The target was the HTH luxR-type domain-containing protein from Nocardioides.

Target sequence: MLELTYAAACRLGALGRRERQVLRLIALGQSESSVAAHLGLSAETASSLCAEVFRALGLTPTAYLDRRLLAVLTLRQADQLVQSAKDLGNSSRSRPVGGRCDASG

Starting nanobody, numbered sequentially along its chain: EVQLQESGGGLVQAGGSLRLSCAASGRTSSIVTIGWFRQAPGKEREFVAEIMMKIGATYYADSVKGRFTISRDNAKNTVYLQMNSLKPEDTAVYYCAASLNGPSDDDYWGQGTQVTVSS

Co-folded model of the target and the binder:
């Protein structure tokens, strides 16, 4: 479970700006129709874009892990990965356990 | 079509503050987000901060969290970046960029404003 969202978090750097906007809106609890309205897209285009974002991240919803939860966990892990890589100051918190990311850029 | 104009850059000592402005004109009602990006000489352009204009949601790069604050004035179609506790590594050309609604994913960019932080 954490391995799935960890891998997705590593892939975030490869998403375009629009795709990251979609992920953020879903994490905020917006429906696909709300995503369409926010981005000025047709319902069909918004639905396709949402599906493409989750496929690109390797995230497949299950009975208890819907898209909203997957988006929240992925964004949270991405913040943790960036914090661990850059900020070693006064915090005693270590990087998440697991593999490496090559999400540069 | 949207046009963006940055202002407020300059020279400041480390620990100082600057406030950047990004004024938007044209079809401003189509703007979804306005964000700030920066590029230091010899480096790739990097994300700094972004605000979703309708709902006010903000996002920051970890390197600026707690020091920079993005805000908006929708009546003036202007976004501000308040930069506090500036460090020499913040030295860069700062660009604002807009993402518009619609099927196109293209961004609109300003000309950039120089920020130089001396040690």
């Amino acid at each position: 479970m954490l391995e799935l969202t960890y891998a997705a978090a590593c892939r975030l750097g490869a998403l375009g700006r629009r795709e990251r906007q979609v992920l953020r809106l879903i994490a905020l609890g917006q429906s696909e129709s709300s995503v369409a309205a926010h981005l000025g897209l047709s319902a069909e285009t918004a639905s396709s874009l949402c599906a493409e974002v989750f496929r690109a991240l390797g995230l497949t919803p299950t009975a208890y892990l819907d898209r909203r939860l997957l988006a929240v966990l992925t964004l949270r892990q991405a913040d943790q990965l960036v914090q661990s890589a850059k900020d070693l100051g006064n915090s005693s918190r270590s990087r998440p356990v697991g593999g490496r990311c090559d999400a540069s850029g | 079509e949207v046009q963006l104009q940055e202002s407020g850059g300059g020279l400041v000592q480390a620990g100082g503050s600057l406030r950047l402005s990004c004024a938007a004109s044209g079809r401003t009602s189509s703007i979804v987000t306005i964000g700030w990006f920066r590029q230091a000489p010899g480096k790739e352009r990097e994300f700094v901060a972004e605000i979703m204009m309708k709902i006010g949601a903000t996002y920051y790069a970890d390197s600026v969290k707690g020091r920079f604050t993005i805000s908006r004035d929708n009546a003036k179609n202007t976004v501000y970046l308040q930069m506090n506790s500036l460090k020499p590594e913040d030295t860069a050309v700062y660009y604002c960029a807009a993402s518009l609604n619609g099927p196109s994913d293209d961004d609109y960019w300003g000309q950039g404003t120089q920020v130089t932080v001396s040690s």

Every structure and outcome you will meet here was computed, and none was measured.

## Trial 1: V32→Q

Within the binder, the V32→Q swap in CDR1 decreased predicted affinity for the target. It traded a small hydrophobic side chain for a longer, polar one. Neither the variant nor the starting design could be placed reliably on the target, so we had no contacts to explain the drop. The starting design remained our best so far, the incumbent.

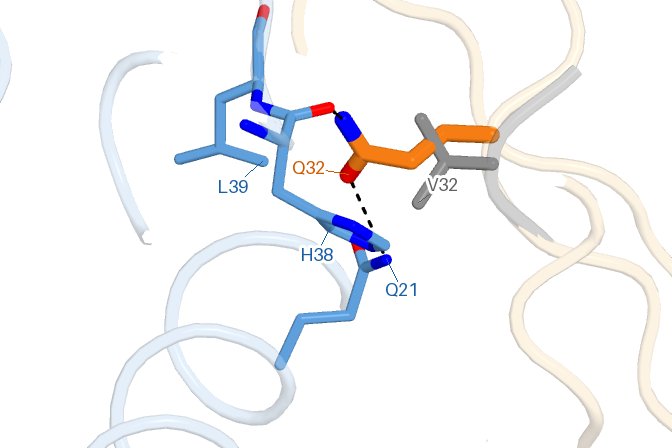
V32→Q near target residues Q21, H38 and L39, with the old side chain in gray, the new one in orange and the target's residues in blue. Here and below, any dashes link polar atoms that lie close in one sampled model; the text goes by what most predictions agree on, which may be fewer bonds.

## Trial 2: M52→F

Seemingly, the M52→F variant's predicted affinity was higher than the incumbent's. With methionine at this CDR2 position, the binder's placement had been uncertain. Now it settled, with the phenylalanine resting against the target's Q21, R24 and L25. A rigid, flat ring probably covered that stretch of helix better than a flexible chain could. We carried F52 forward.

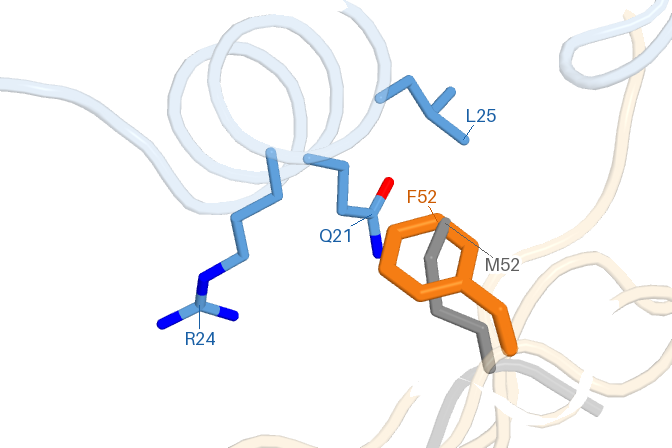
M52→F with target residues Q21, R24 and L25.

## Trial 3: D105→E

As a variant of the incumbent, D105→E was predicted to be about an equally effective binder. This CDR3 residue leaned on the target's R18 both before and after. The swap preserved the negative charge, and the extra methylene apparently bought nothing, so D105 stayed.

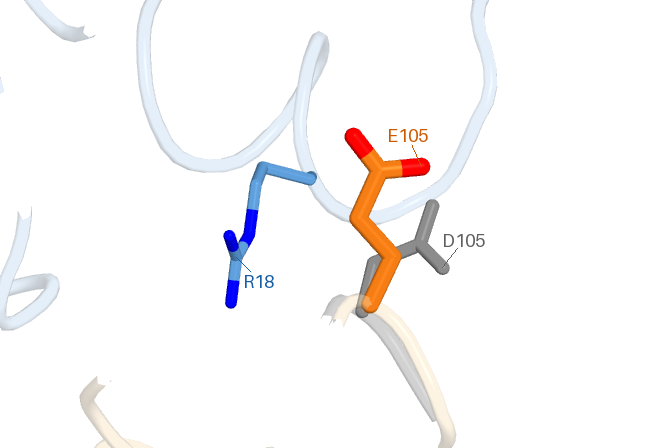
D105→E with target residue R18.

## Trial 4: P103→D

With P103→D, also in CDR3, predicted binding deteriorated relative to the incumbent. The proline had only grazed the target's R18 and L41, yet the variant had no dependable placement. Proline restricts the backbone, so it may have mattered more for the loop's shape than for its own contacts. We kept it.

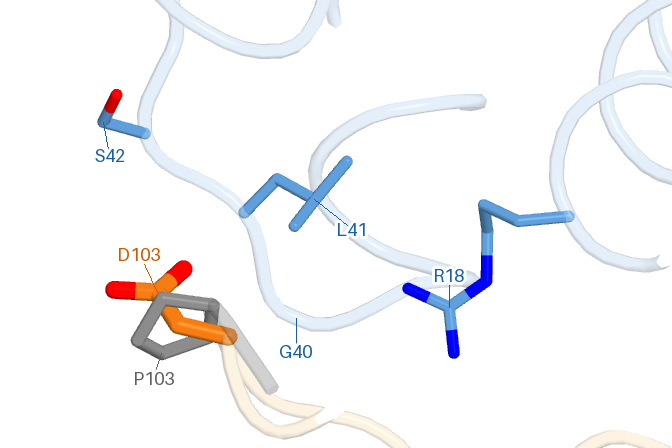
P103→D with target residues R18, G40, L41 and S42.

## Trial 5: N101→W

The N101→W swap in CDR3 greatly increased the binder's predicted affinity. Asparagine had lain against the target's L39 and G40. Tryptophan reached the target's R18, V22, L39, L41 and L49, and hydrogen-bonded to its Q21. Notice how well the chemistry seemed to match: a broad ring for a largely hydrophobic patch, with a ring NH available for a polar neighbour.

The whole binder shifted too. Its Y59 met the target's L75, its D62 backbone bonded to the target's D79, and its S99 bonded to the target's R17. In exchange, R17 lost hydrogen bonds to the binder's T33 and A97 backbone, and a salt bridge to the binder's E50. This design, with F52 and W101, became the incumbent.

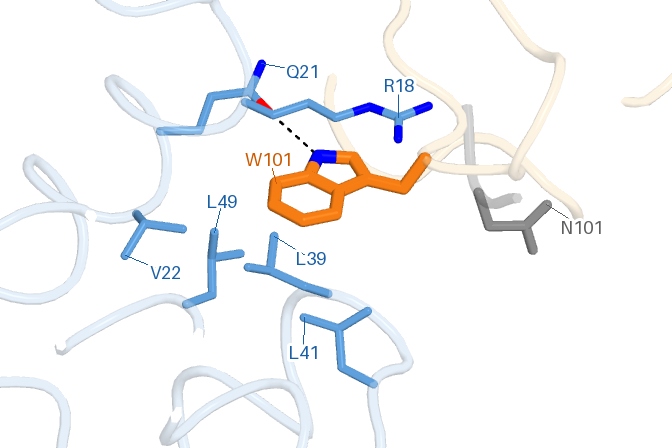
N101→W, with the old binder laid onto the new pose, among target residues R18, Q21, V22, L39, L41 and L49.

## Trial 6: I55→V, A98→D and S99→H

The variant carrying I55→V, A98→D and S99→H had far lower computed affinity than the incumbent, and it sat differently on the target. In CDR2, valine kept isoleucine's contact with the target's H38 and added A37. In CDR3, aspartate formed a salt bridge with the target's R17, which alanine had just brushed. But serine's hydrogen bonds to the target's R17 and Q21 vanished, and histidine merely skimmed the target's D79.

Those lost bonds were a plausible cost, though we could not separate three simultaneous swaps. None was retained.

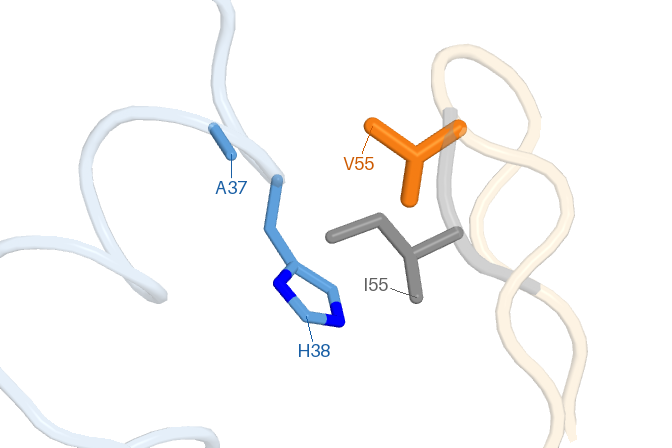
I55→V with target residues A37 and H38.

## Trial 7: F52→I

As a variant of the incumbent, F52→I was predicted to be a much weaker binder. In the shifted arrangement, the phenylalanine had been lying across the target's Q21, L25 and L39. With isoleucine, no reliable complex emerged. Since methionine had also done worse than phenylalanine, hydrophobic character alone seemed insufficient here. F52 stayed.

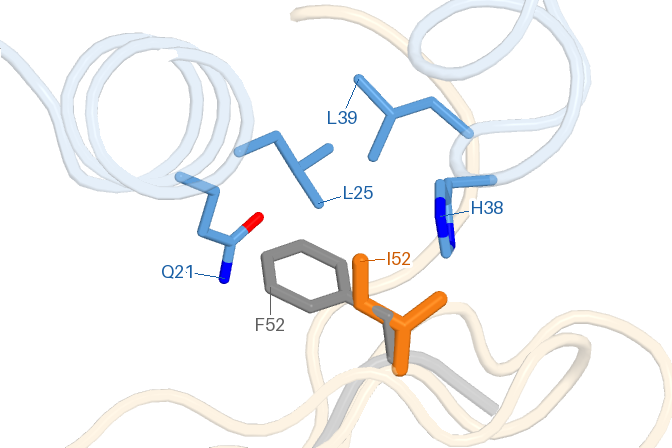
F52→I, laid onto the earlier design's pose, with target residues Q21, L25, H38 and L39.

## Trial 8: Y59→S

For Y59→S in CDR2, predicted binding deteriorated sharply. The tyrosine had spanned the target's R24, L28 and L75, whereas the serine variant could not be positioned with confidence. Serine offered a hydroxyl but very little nonpolar surface, perhaps too little for two leucines and the stem of an arginine. The incumbent stood.

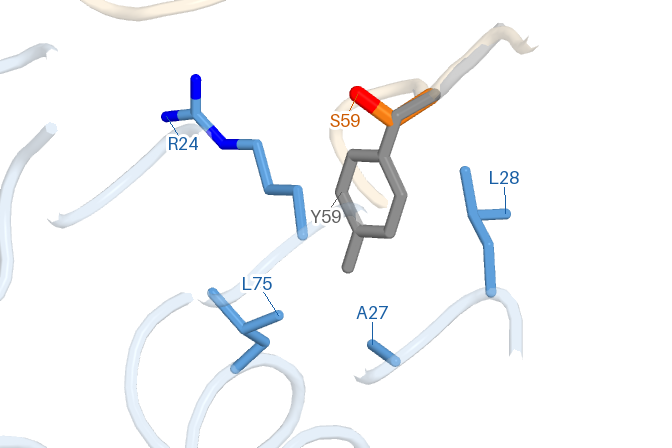
Y59→S, laid onto the earlier design's pose, with target residues R24, A27, L28 and L75.

## Trial 9: E50→Y, K54→R and D107→L

Together, E50→Y, K54→R and D107→L greatly decreased the binder's predicted affinity. In CDR2, E50 had made a hydrogen bond to the target's Q21 and a salt bridge to its R24, while K54 had only light contact with the target's A37 and H38. In CDR3, D107 had lain against the target's R17 in a second salt bridge.

The variant found no convincing placement. Removing two acidic partners from an arginine-rich surface was a likely cause, but no swap was isolated. We dropped all three.

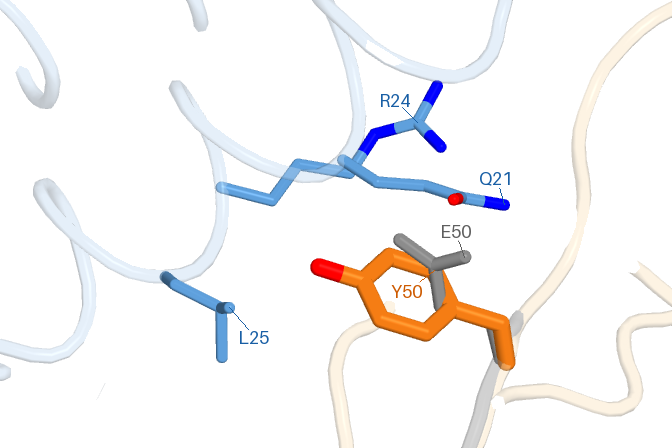
E50→Y, laid onto the earlier design's pose, with target residues Q21, R24 and L25.

## Trial 10: I55→P

The I55→P variant's modelled affinity was lower than the incumbent's. Proline touched the target's H38 just as isoleucine had, and a backbone hydrogen bond to the target's R18 passed from the binder's D105 to its S104. These contacts did not explain the loss, although proline may have strained CDR2. We left I55 in place.

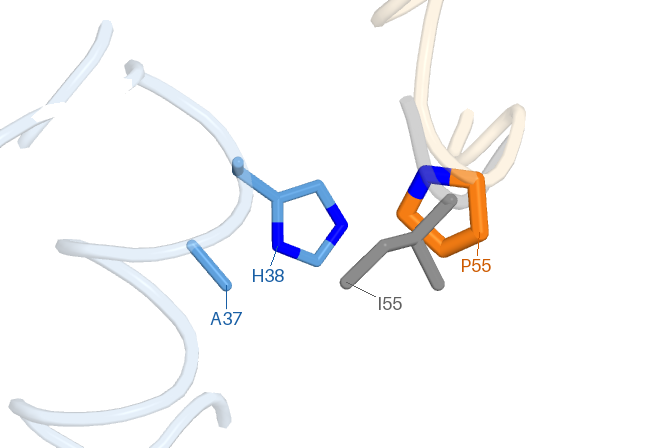
I55→P with target residues A37 and H38.

## Trial 11: Y59→F

Y59→F made a much weaker binder than the incumbent, according to the prediction. Removing only the hydroxyl preserved the contacts with the target's R24 and L28 but lost the one with its L75. The binder's L100 gained a backbone hydrogen bond to the target's R18. That was a large penalty for a modest rearrangement, and the contacts did not fully account for it. An aromatic ring was evidently no guarantee at this position, and Y59 stayed.

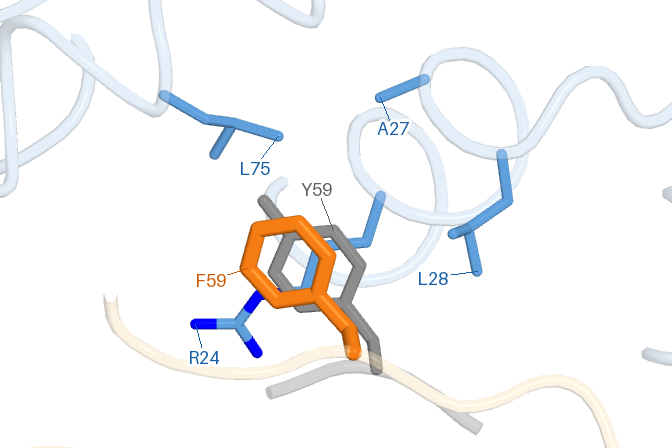
Y59→F with target residues R24, A27, L28 and L75.

## Trial 12: F52→V

With F52→V, computed binding deteriorated steeply relative to the incumbent. Where phenylalanine had covered the target's Q21, L25 and L39, valine left the binder without a well-defined position. Like isoleucine, valine branches close to the backbone, and it probably lacked the ring's reach and flat face. We again kept F52.

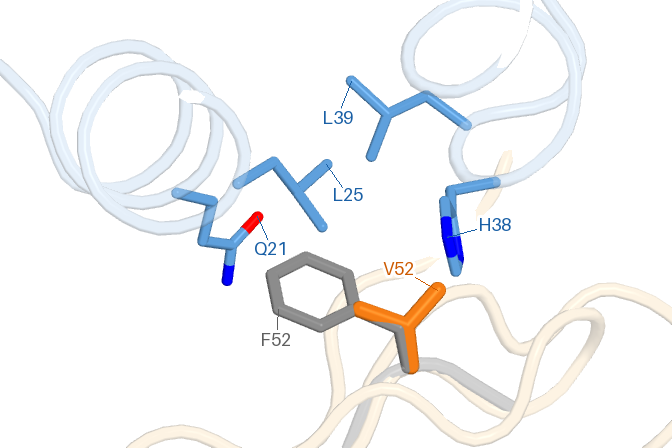
F52→V, laid onto the earlier design's pose, with target residues Q21, L25, H38 and L39.

## Trial 13: A57→T, Y59→I and G102→R

Within the binder, A57→T, Y59→I and G102→R greatly decreased predicted affinity. In CDR2, threonine hydrogen-bonded to the target's H38, where alanine had only brushed L28 and H38. Isoleucine retained the target's R24 and L28 but missed L75. In CDR3, glycine's backbone bond to the target's R18 gave way to a glancing contact, with one arginine now beside another.

Elsewhere, the binder's I55 gained the target's A37, while its F52 and D62 drew away from the target's Q21 and D79, respectively. The changes at 59 and 102 were both suspects, and nothing was carried forward.

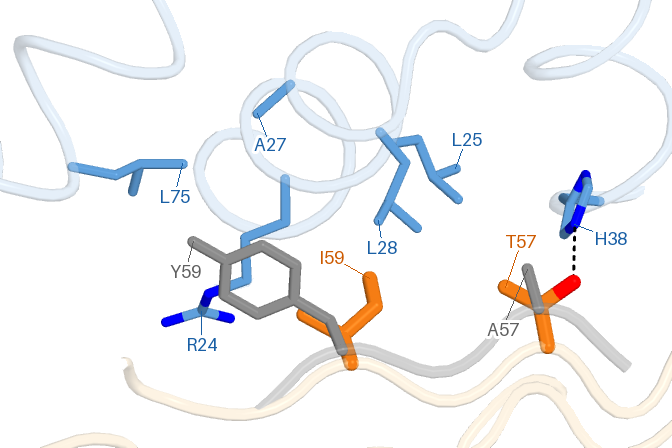
Y59→I and A57→T with target residues R24, L25, A27, L28, H38 and L75.

## Trial 14: I55→L, Y59→Q and D107→E

The variant with I55→L, Y59→Q and D107→E had far lower expected affinity than the incumbent. The original residues had engaged the target's H38, its R24–L28–L75 patch and its R17, respectively. Afterwards, the binder's placement was too uncertain to read contacts from. Replacing tyrosine was the least conservative swap, but this trial alone could not assign blame. The incumbent was unchanged.

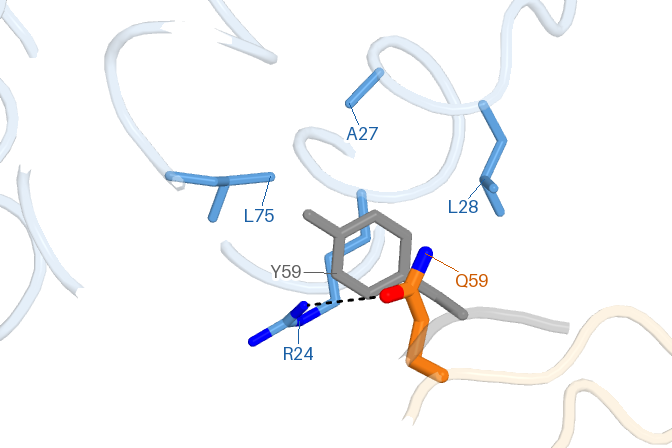
Y59→Q with target residues R24, A27, L28 and L75.

## Trial 15: G102→D

As a variant of the incumbent, G102→D was predicted to bind much more weakly. You might expect an acid to suit the target's R18, but aspartate scarcely reached it, and glycine's backbone bond to it was lost. Next door, the binder's W101 gave up the target's R18, V22 and the hydrogen bond to Q21, picking up G40 instead.

The binder's E50 gained contact with the target's R24, and its L100 backbone bonded to the target's R18, without making up the difference. Arginine at 102 had also lost the backbone bond, so glycine probably allowed a loop shape that seated the tryptophan well. We kept G102.

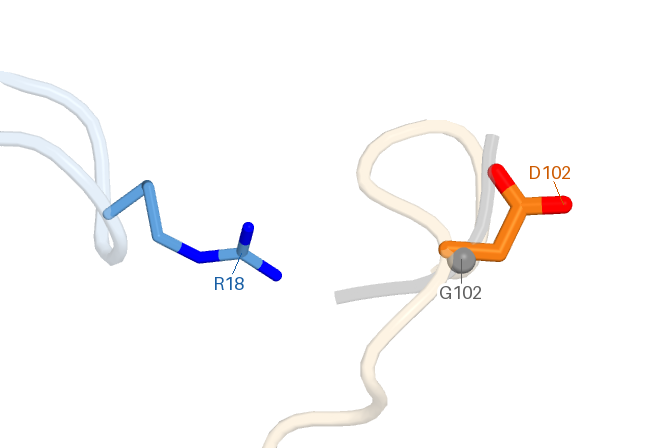
G102→D with target residue R18.

## Trial 16: Y59→Q

For Y59→Q on its own, predicted binding deteriorated severely. Tyrosine's contacts with the target's R24, L28 and L75 gave way to an unresolved placement, perhaps because a flexible, polar amide suited that patch poorly. This swap alone was therefore enough for a loss like that in trial 14, which left its two companions there unjudged. Y59 remained.

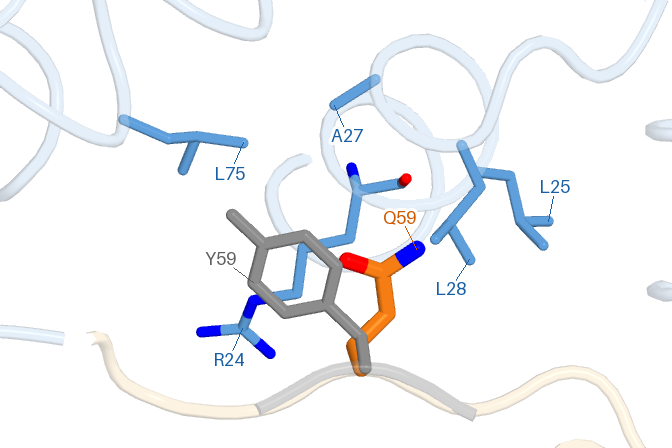
Y59→Q, laid onto the earlier design's pose, with target residues R24, L25, A27, L28 and L75.

## Trial 17: K54→R, I55→L and A57→S

In combination, K54→R, I55→L and A57→S increased the binder's predicted affinity. Lysine had only skimmed the target's A37 and H38, whereas arginine lay along H38, L39 and G40. Leucine kept isoleucine's contact with the target's H38 and added A37. Serine turned alanine's faint contact with that histidine into close contact and a hydrogen bond.

CDR2 thus seemed to fit more snugly around the end of this target helix, outweighing a lost backbone bond from the binder's D105 to the target's R18. The credit belonged to the group, and all three swaps entered the new incumbent.

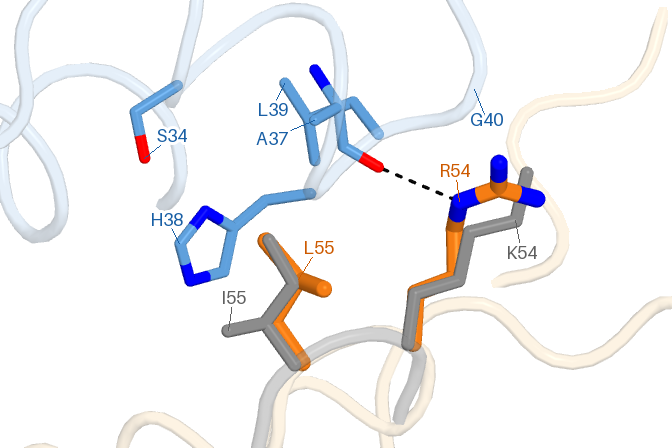
K54→R and I55→L with target residues S34, A37, H38, L39 and G40.

## Trial 18: V32→E, E50→Y and S99→H

With V32→E, E50→Y and S99→H, the variant's modelled affinity was far below the new incumbent's. Valine had rested on the target's L39. Glutamate had touched the target's Q21 and formed a salt bridge with R24, and serine had hydrogen-bonded to the target's R17 and Q21.

No trustworthy arrangement survived. Putting a charge beside a leucine, removing a salt bridge and enlarging a small hydrogen-bonding residue could each have contributed. We kept none of them.

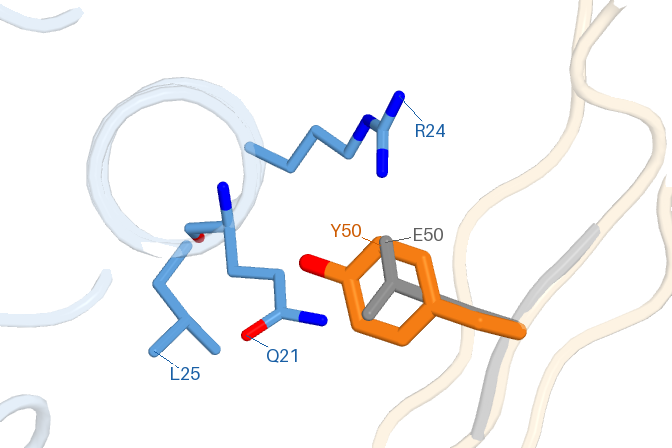
E50→Y, laid onto the earlier design's pose, with target residues Q21, R24 and L25.

## Trial 19: Y59→T

As a variant of the incumbent, Y59→T was predicted to be about an equally effective binder. Threonine held the target's R24 and L28 but lost L75, much as phenylalanine had, so losing L75 could not by itself explain the earlier penalties.

The framework contacts also rearranged. The binder's D62 left the like-charged target D79, giving up a backbone bond, and formed a salt bridge with the target's R76. The binder's S63 backbone bonded to D79 instead, its E46 moved close to that same acid, and its T33 lost some contact with the target's Q21. These adjustments, or the revised CDR2, may have compensated for the smaller side chain. With no clear gain, Y59 stayed.

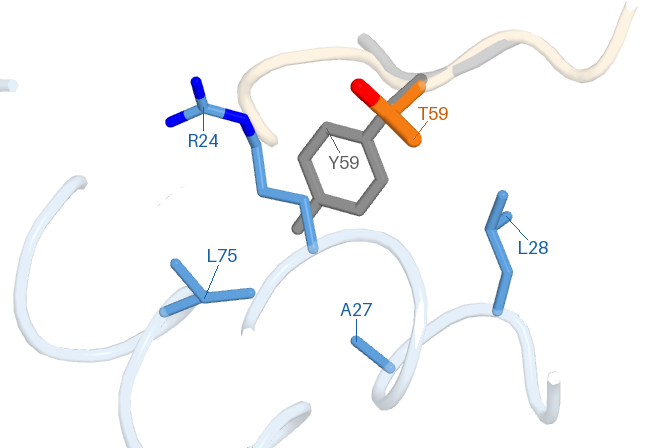
Y59→T with target residues R24, A27, L28 and L75.

## What the target wanted

The best design overall came from trial 17 and carried M52→F, K54→R, I55→L, A57→S and N101→W. It had a confidently modelled interface and was predicted to bind far better than the start.

Final sequence: EVQLQESGGGLVQAGGSLRLSCAASGRTSSIVTIGWFRQAPGKEREFVAEIFMRLGSTYYADSVKGRFTISRDNAKNTVYLQMNSLKPEDTAVYYCAASLWGPSDDDYWGQGTQVTVSS

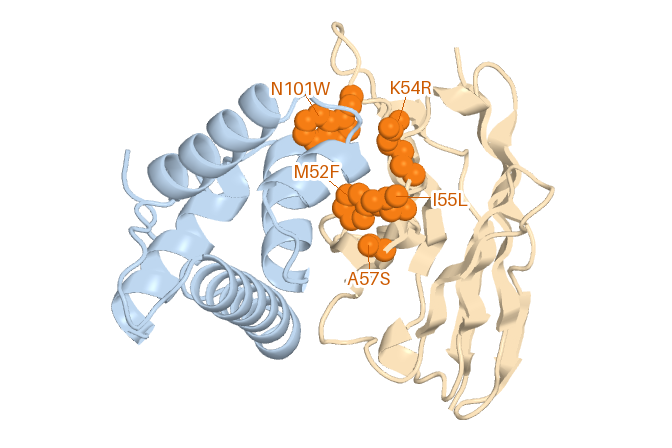
The whole final complex, with the target in pale blue, the binder in pale orange and the side chains that differ from the start as orange spheres.

Above all, the predictions favored two aromatic anchors on the binder: W101 in the target's V22–L39–L41–L49 patch, and F52 across the target's Q21, L25, H38 and L39. Glycine at binder position 102 appeared to support the first anchor. At 59, facing the target's R24, L28 and L75, tyrosine was the safest choice, and only threonine matched it, in the final background.

Around those anchors, the favored binder offered acids to the target's arginines, E50 to R24 and D107 to R17, and small polar residues, T33 and S99, to the target's Q21. Its V32 supplied a hydrophobic contact with the target's L39, and its framework E46 paired with the target's K86. These roles were inferred mainly from contacts and combined swaps. Around the target's H38, the binder's R54, L55 and S57 were favored as a set.

The predictions argued against aliphatic replacements at binder position 52, proline at 55, and serine, glutamine or phenylalanine at 59. They also disfavored aspartate at 102 and, in earlier designs, aspartate at 103 and glutamine at 32. A new salt bridge or hydrogen bond was a poor trade whenever it came with looser anchors or a different seating on the target.